Editing a minibinder against a plant E2 ubiquitin-conjugating enzyme

A methionine sits in a loop of this target, offering a flexible, hydrophobic side chain near a histidine, an isoleucine and a proline. The target is an E2 ubiquitin-conjugating enzyme from Euphyllophyta, and the design is an 82-residue helical minibinder. All structures and changes in binding here come from computation, with nothing measured.

Target sequence: MTSSSTPRKGLSKIACNRLQKELVEWQVNPTAGFKHKVSDNLQRWVIEVNGASGTLYANDIYQLQVDFPEHYPMEAPQVIFLSPAPLHPHIYSNGHICLDILYDSWSPAMTVSSICISILSMLSSSTVKQRPADNDRYVKNCKNGRSPKETRWWFHDDKV

Starting binder: MSEEFRRAFREARREFEERMEKLARLEVKFKNWVKNDPEAREEYSDEEVEEYWREAREDARRDYREDLREIREELREEERRQ

Folding the sequences together gives this model.
Amino acid sequence: MTSSSTPRKGLSKIACNRLQKELVEWQVNPTAGFKHKVSDNLQRWVIEVNGASGTLYANDIYQLQVDFPEHYPMEAPQVIFLSPAPLHPHIYSNGHICLDILYDSWSPAMTVSSICISILSMLSSSTVKQRPADNDRYVKNCKNGRSPKETRWWFHDDKV
Amino acid sequence: MSEEFRRAFREARREFEERMEKLARLEVKFKNWVKNDPEAREEYSDEEVEEYWREAREDARRDYREDLREIREELREEERRQ
């Protein structure tokens, strides 16, 4: 009898079927500027992102890691940049991405492809390469075990 | 029973209740999406949706029962040492 670590929650049947459909769609109509690295782990995707020409990120190549929850697509996947993350006012040094569709504005109609396009659009629209103003505070809170969903960085509460 | 075990039982219950609340919110979000999106409506029958959420809740209950069983086994083992 084998002694193994506690099993992680796998993907639901709906999540598996949806991700298989998205893989097929990606093969039939590849999203320009992105390359999905082949893996046997359906629950984690790694995607190469090529910075668009004519932007601050032209000729840059970055990597996104996408981790799918058990009930995808009812919940947004966790999406982060692998090191080194782009310098951008909405991308933290730990790779976390401040983009509303990854959190409160997530819709089950969204796909990995639409997420990738939105992230590239966010990158392409920037006129500066710098970290968010609160980068050090945010990253410190994440080392204390907090996630982007657990922080209040997107709540504009002017009260104390 | 020690405070460590009392805390473990309370945490298992809290996690279960949070998971059940999350499933309820996701079910509402999913059903609204299917109702309002023609492609989703064709992809998911009412029967498949009801079975999915029934199974999700039963999985949560099963996991909770397993958590309780594990805590009780640890408690029983600790009591044998005393």

Each step edits the parent, meaning the best binder so far.

Step 1. K to Y at position 22 and A to L at position 56 lower predicted affinity. In the parent, K22 of helix 1 lies against target E75 and forms a salt bridge that tyrosine cannot make. Binder A56, in helix 3, only grazes target H71. The variant has no reliable placement, so the cause is uncertain, and both edits are dropped.

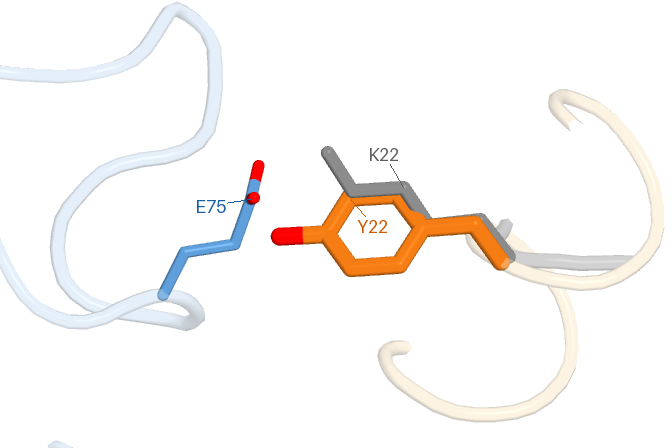
K to Y at position 22 near target E75, overlaid on the parent's pose, with the old side chain gray, the new one orange and target residues blue. Each close-up shows one of several predicted models, with close polar atoms joined by dashes; the description keeps to bonds found in a majority of the models.

Step 2. With F to L at position 30 and W to V at position 33, the design is less likely to bind, by the model. On the parent's helix 1, F30 covers target I14 and M74, while W33 rests on target P108. Smaller side chains may leave this hydrophobic patch underfilled, though the variant's contacts are too uncertain to tell.

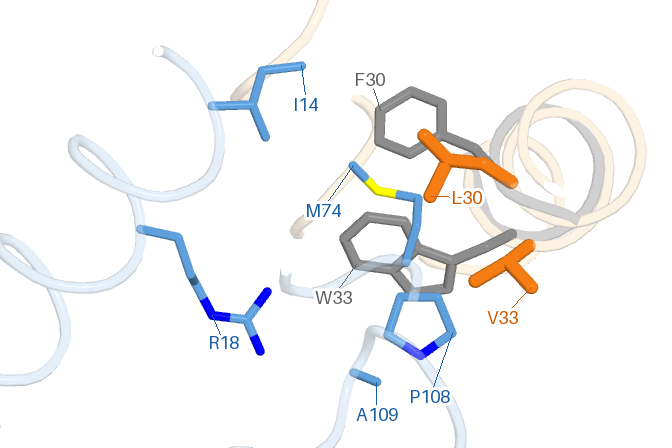
W to V at position 33 and F to L at position 30, overlaid on the parent's pose, with target I14, R18, M74, P108 and A109.

Step 3. K to A at position 22 with Y to L at position 44 is predicted to be severely damaging. Alanine cannot pair with target E75, and leucine replaces a loop tyrosine that leans on target I14. No convincing complex emerges, and either loss could contribute.

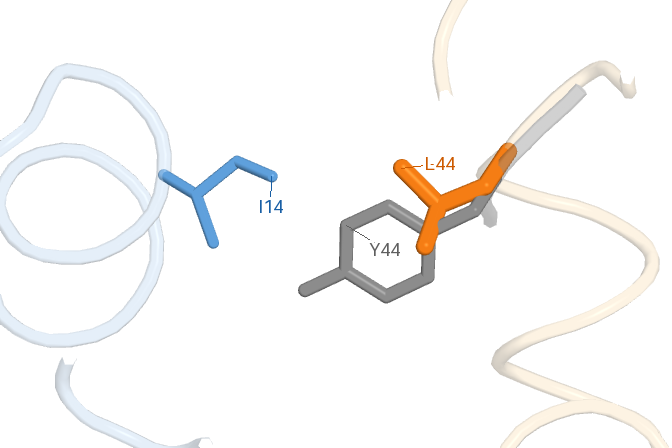
Y to L at position 44 beside target I14, overlaid on the parent's pose.

Step 4. After E to V at position 43 and A to Q at position 56, predicted affinity falls. Valine cannot keep the salt bridge from binder E43, in helix 2, to target K21, and glutamine adds polar bulk near target H71. Both are plausible costs, but the variant's binding geometry is unresolved.

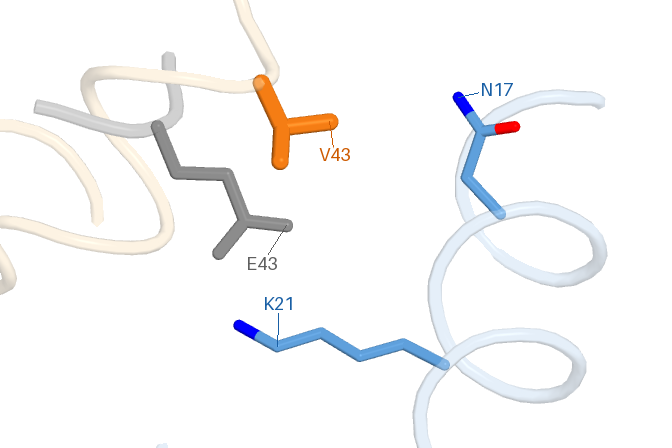
E to V at position 43, with target N17 and K21.

Step 5. K to I at position 29 is predicted to be tolerated, with essentially no change. Either side chain reaches target P108 from helix 1, suggesting that this contact needs hydrocarbon more than charge. Elsewhere, binder K22 stops packing against target E75. The parent stays.

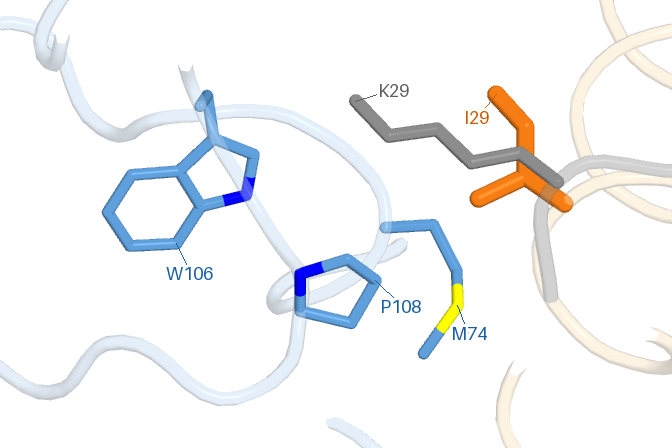
K to I at position 29, with target M74, W106 and P108.

Step 6. K to Y at position 29 plus Y to L at position 44 makes binding far less likely, by the model. The parent's residues meet target P108 and I14 respectively, while the variant cannot be placed with confidence. Sharing L44 with step 3 casts suspicion on that edit, but neither step isolates it.

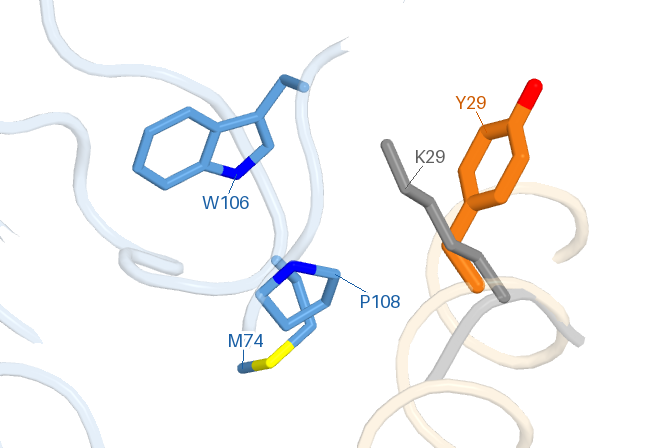
K to Y at position 29, overlaid on the parent's pose, with target M74, W106 and P108.

Step 7. L to H at position 26 and D to E at position 63 are together predicted to be damaging. Binder L26, on helix 1, nestles among target H71, M74 and E75, where a polar ring may fit poorly. Binder D63, on helix 3, pairs with target K9, and glutamate keeps the charge but lengthens the reach. No dependable pose is available to check either effect.

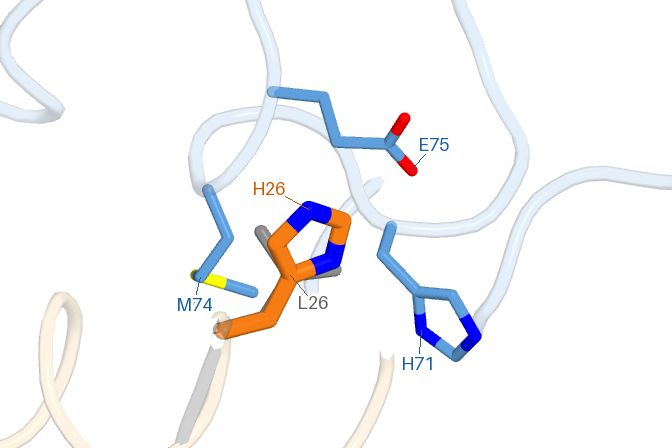
L to H at position 26, overlaid on the parent's pose, with target H71, M74 and E75.

Step 8. With A to P at position 24, predicted affinity rises. Neither residue makes lasting contact with the target, and the salt bridge from binder D63 to target K9 disappears, so the contacts do not explain the gain. Proline usually disturbs a helix and might reshape helix 1. This variant becomes the parent.

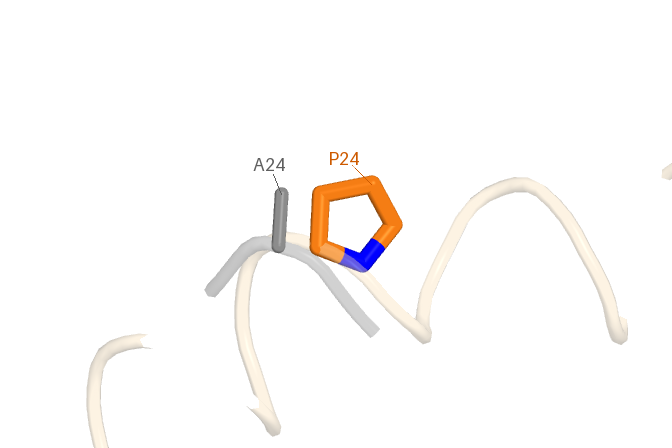
A to P at position 24, with no target residue near enough to draw.

Step 9. L to S at position 26 and Y to S at position 52 reduce predicted affinity. In the parent, Y52 of helix 3 hydrogen-bonds to target S12 and H71 and presses against both, as well as I14. The variant docks differently: its S26 hydrogen-bonds to the backbone of target M74, and its S52 touches that methionine. These contacts seem a poor exchange for the broad packing of leucine and tyrosine.

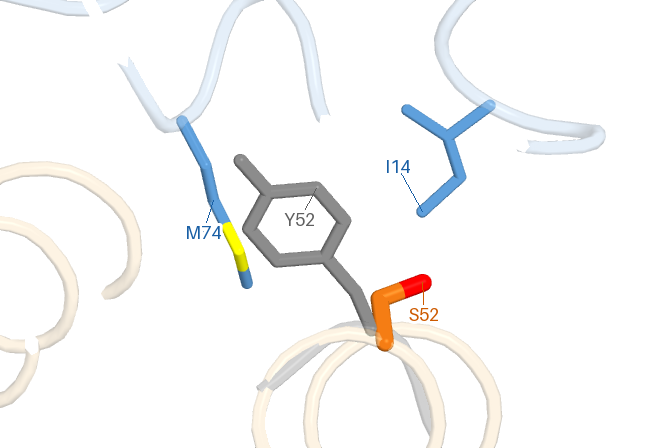
Y to S at position 52, with the parent overlaid on the new pose and target I14 and M74 drawn.

Step 10. E to K at position 39 leaves predicted affinity about level. This helix 2 position has no persistent target contact with either charge, which probably explains the indifference. The edit is not kept.

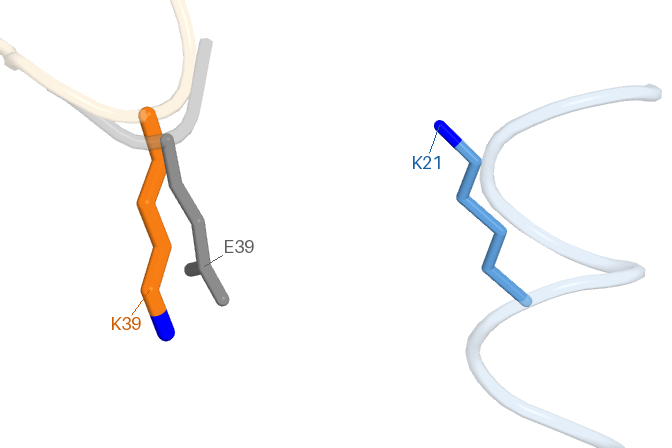
E to K at position 39, with target K21.

Step 11. E to P at position 39 with E to K at position 66 is predicted to be tolerated, without clear gain. These positions, in helices 2 and 3, do not steadily engage the target before or after, and the parent is unchanged.

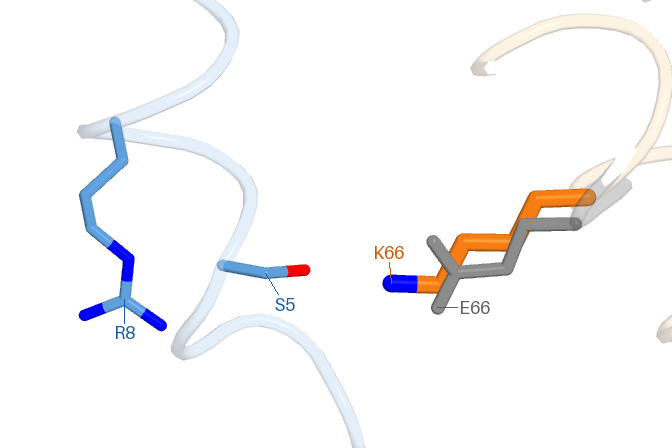
E to K at position 66, with target S5 and R8.

Step 12. Y to L at position 44, now alone, makes the design less likely to bind, by the model. Leucine only brushes target I14, the binder shifts, and its K29 loses contact with target P108. The tyrosine ring may therefore help seat more of the binder than its own loop.

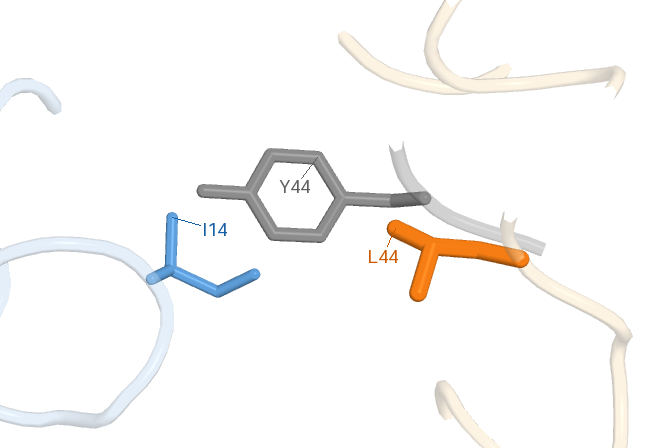
Y to L at position 44, with target I14.

Step 13. For Y to I at position 44, predicted affinity also falls. Isoleucine holds no consistent target contact, and the binder again shifts, parting its K29 from target P108. Both aliphatic replacements suggest that hydrophobicity is insufficient here without tyrosine's reach or flat face.

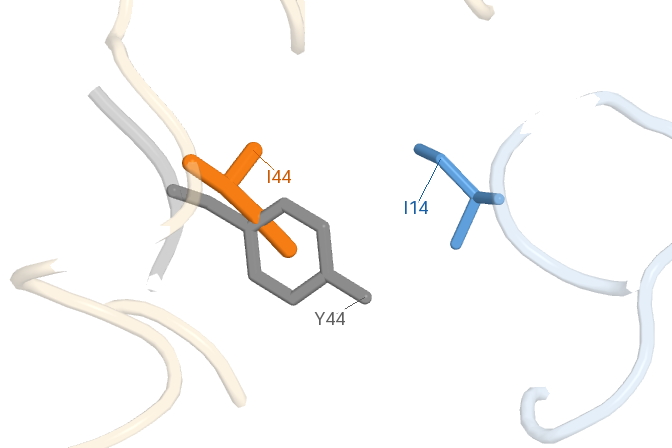
Y to I at position 44, with target I14.

Step 14. Y to R at position 52 sends predicted affinity sharply down. The variant has no trustworthy docking arrangement. Arginine can donate hydrogen bonds, but it probably cannot replace a rigid ring that fits against target S12, I14 and H71 while presenting a hydroxyl.

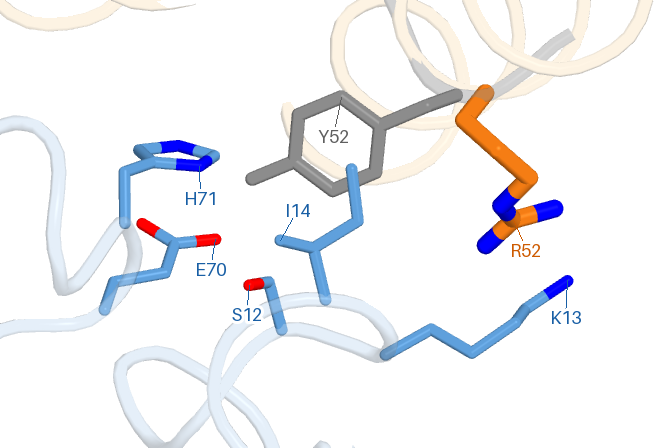
Y to R at position 52, overlaid on the parent's pose, with target S12, K13, I14, E70 and H71.

Step 15. L to F at position 26 together with K to T at position 29 is predicted to be damaging. Phenylalanine keeps leucine's partners, target H71, M74 and E75, though perhaps with a poorer fit. Threonine still touches target P108 but lacks the hydrogen bond that this parent's K29 makes to the backbone of target M74. Either edit could be responsible.

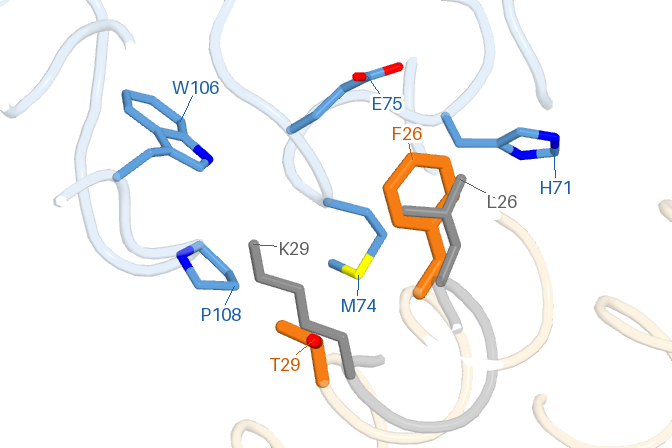
L to F at position 26 and K to T at position 29, with target H71, M74, E75, W106 and P108.

Step 16. With F to M at position 30 and E to R at position 58, predicted affinity rises greatly. Methionine retains the contacts with target I14 and M74. Binder W53 gains packing against target M74, while binder K29 loses its hydrogen bond there. A flexible methionine may let this cluster settle better. Position 58, in helix 3, has no stable target contact either way, but its charge reversal could also contribute. Both edits carry forward.

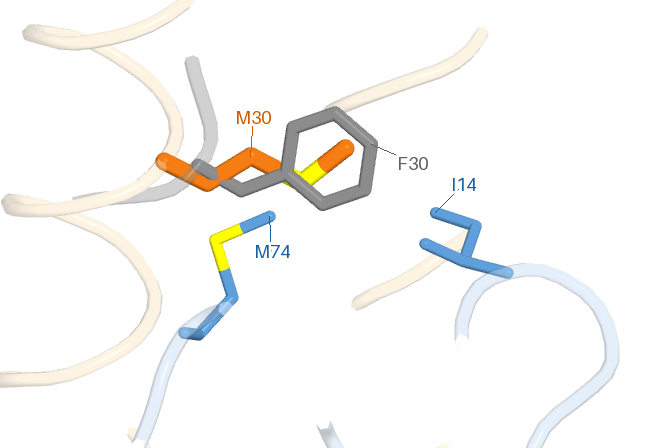
F to M at position 30, with target I14 and M74.

Step 17. M to R at position 20 with K to V at position 29 is predicted to be advantageous. Valine meets target M74 and P108, as the parent's lysine does, and position 20 of helix 1 remains without a regular target partner. A compact, uncharged side chain may suit the patch, but isoleucine is neutral on the earlier parent in step 5, so valine cannot take sole credit. Both edits are kept.

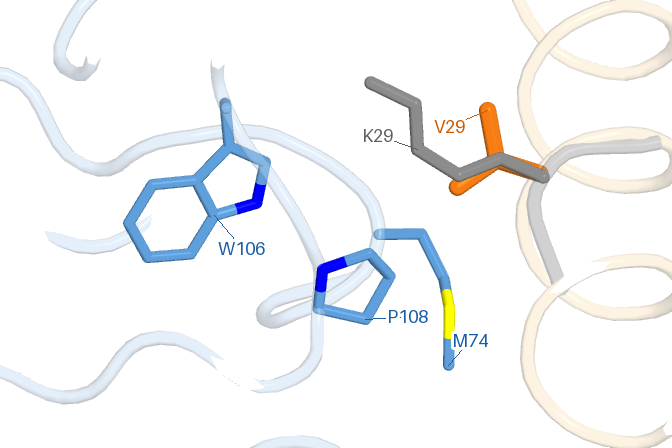
K to V at position 29, with target M74, W106 and P108.

The best design is the product of step 17, carrying R20, P24, V29, M30 and R58. By the model, it is far more likely to bind than the starting design, and its interface is confidently predicted.

Final binder: MSEEFRRAFREARREFEERREKLPRLEVVMKNWVKNDPEAREEYSDEEVEEYWREARRDARRDYREDLREIREELREEERRQ

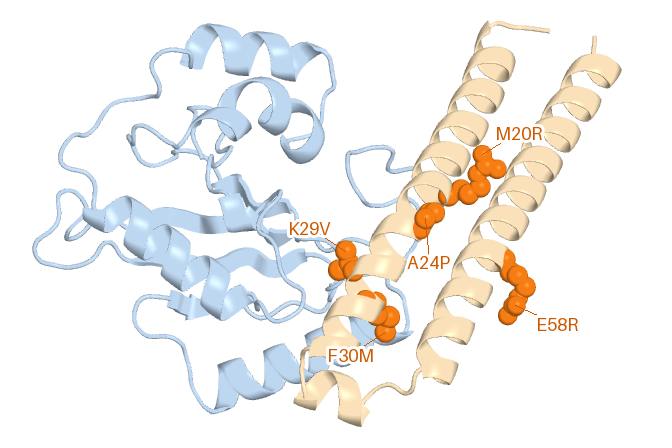
The whole final complex, with the target pale blue, the binder pale orange and side chains that differ from the start as orange spheres.

The predictions favor a binder that surrounds target M74 with hydrophobic side chains, here L26, V29, M30, W33 and W53, with V29 and W33 also covering target P108. Support for those choices comes from paired edits or modelled contacts alone. Single edits make a firmer case for two binder tyrosines: Y44 against target I14, and Y52, which combines packing with hydrogen bonds to target S12 and H71. Binder P24 is also favored, for unclear reasons.

Around this core, the final model matches charges: binder K22 and R25 with target E75, binder R19 with target E70, binder E43 with target K21, and binder E15 and D67 with target R8. The predictions argue against leucine or isoleucine at binder position 44 and arginine at 52. More tentatively, they discourage polar or aromatic residues at 26, shrinking 30 and 33 together, and removing the charges at 22 or 43.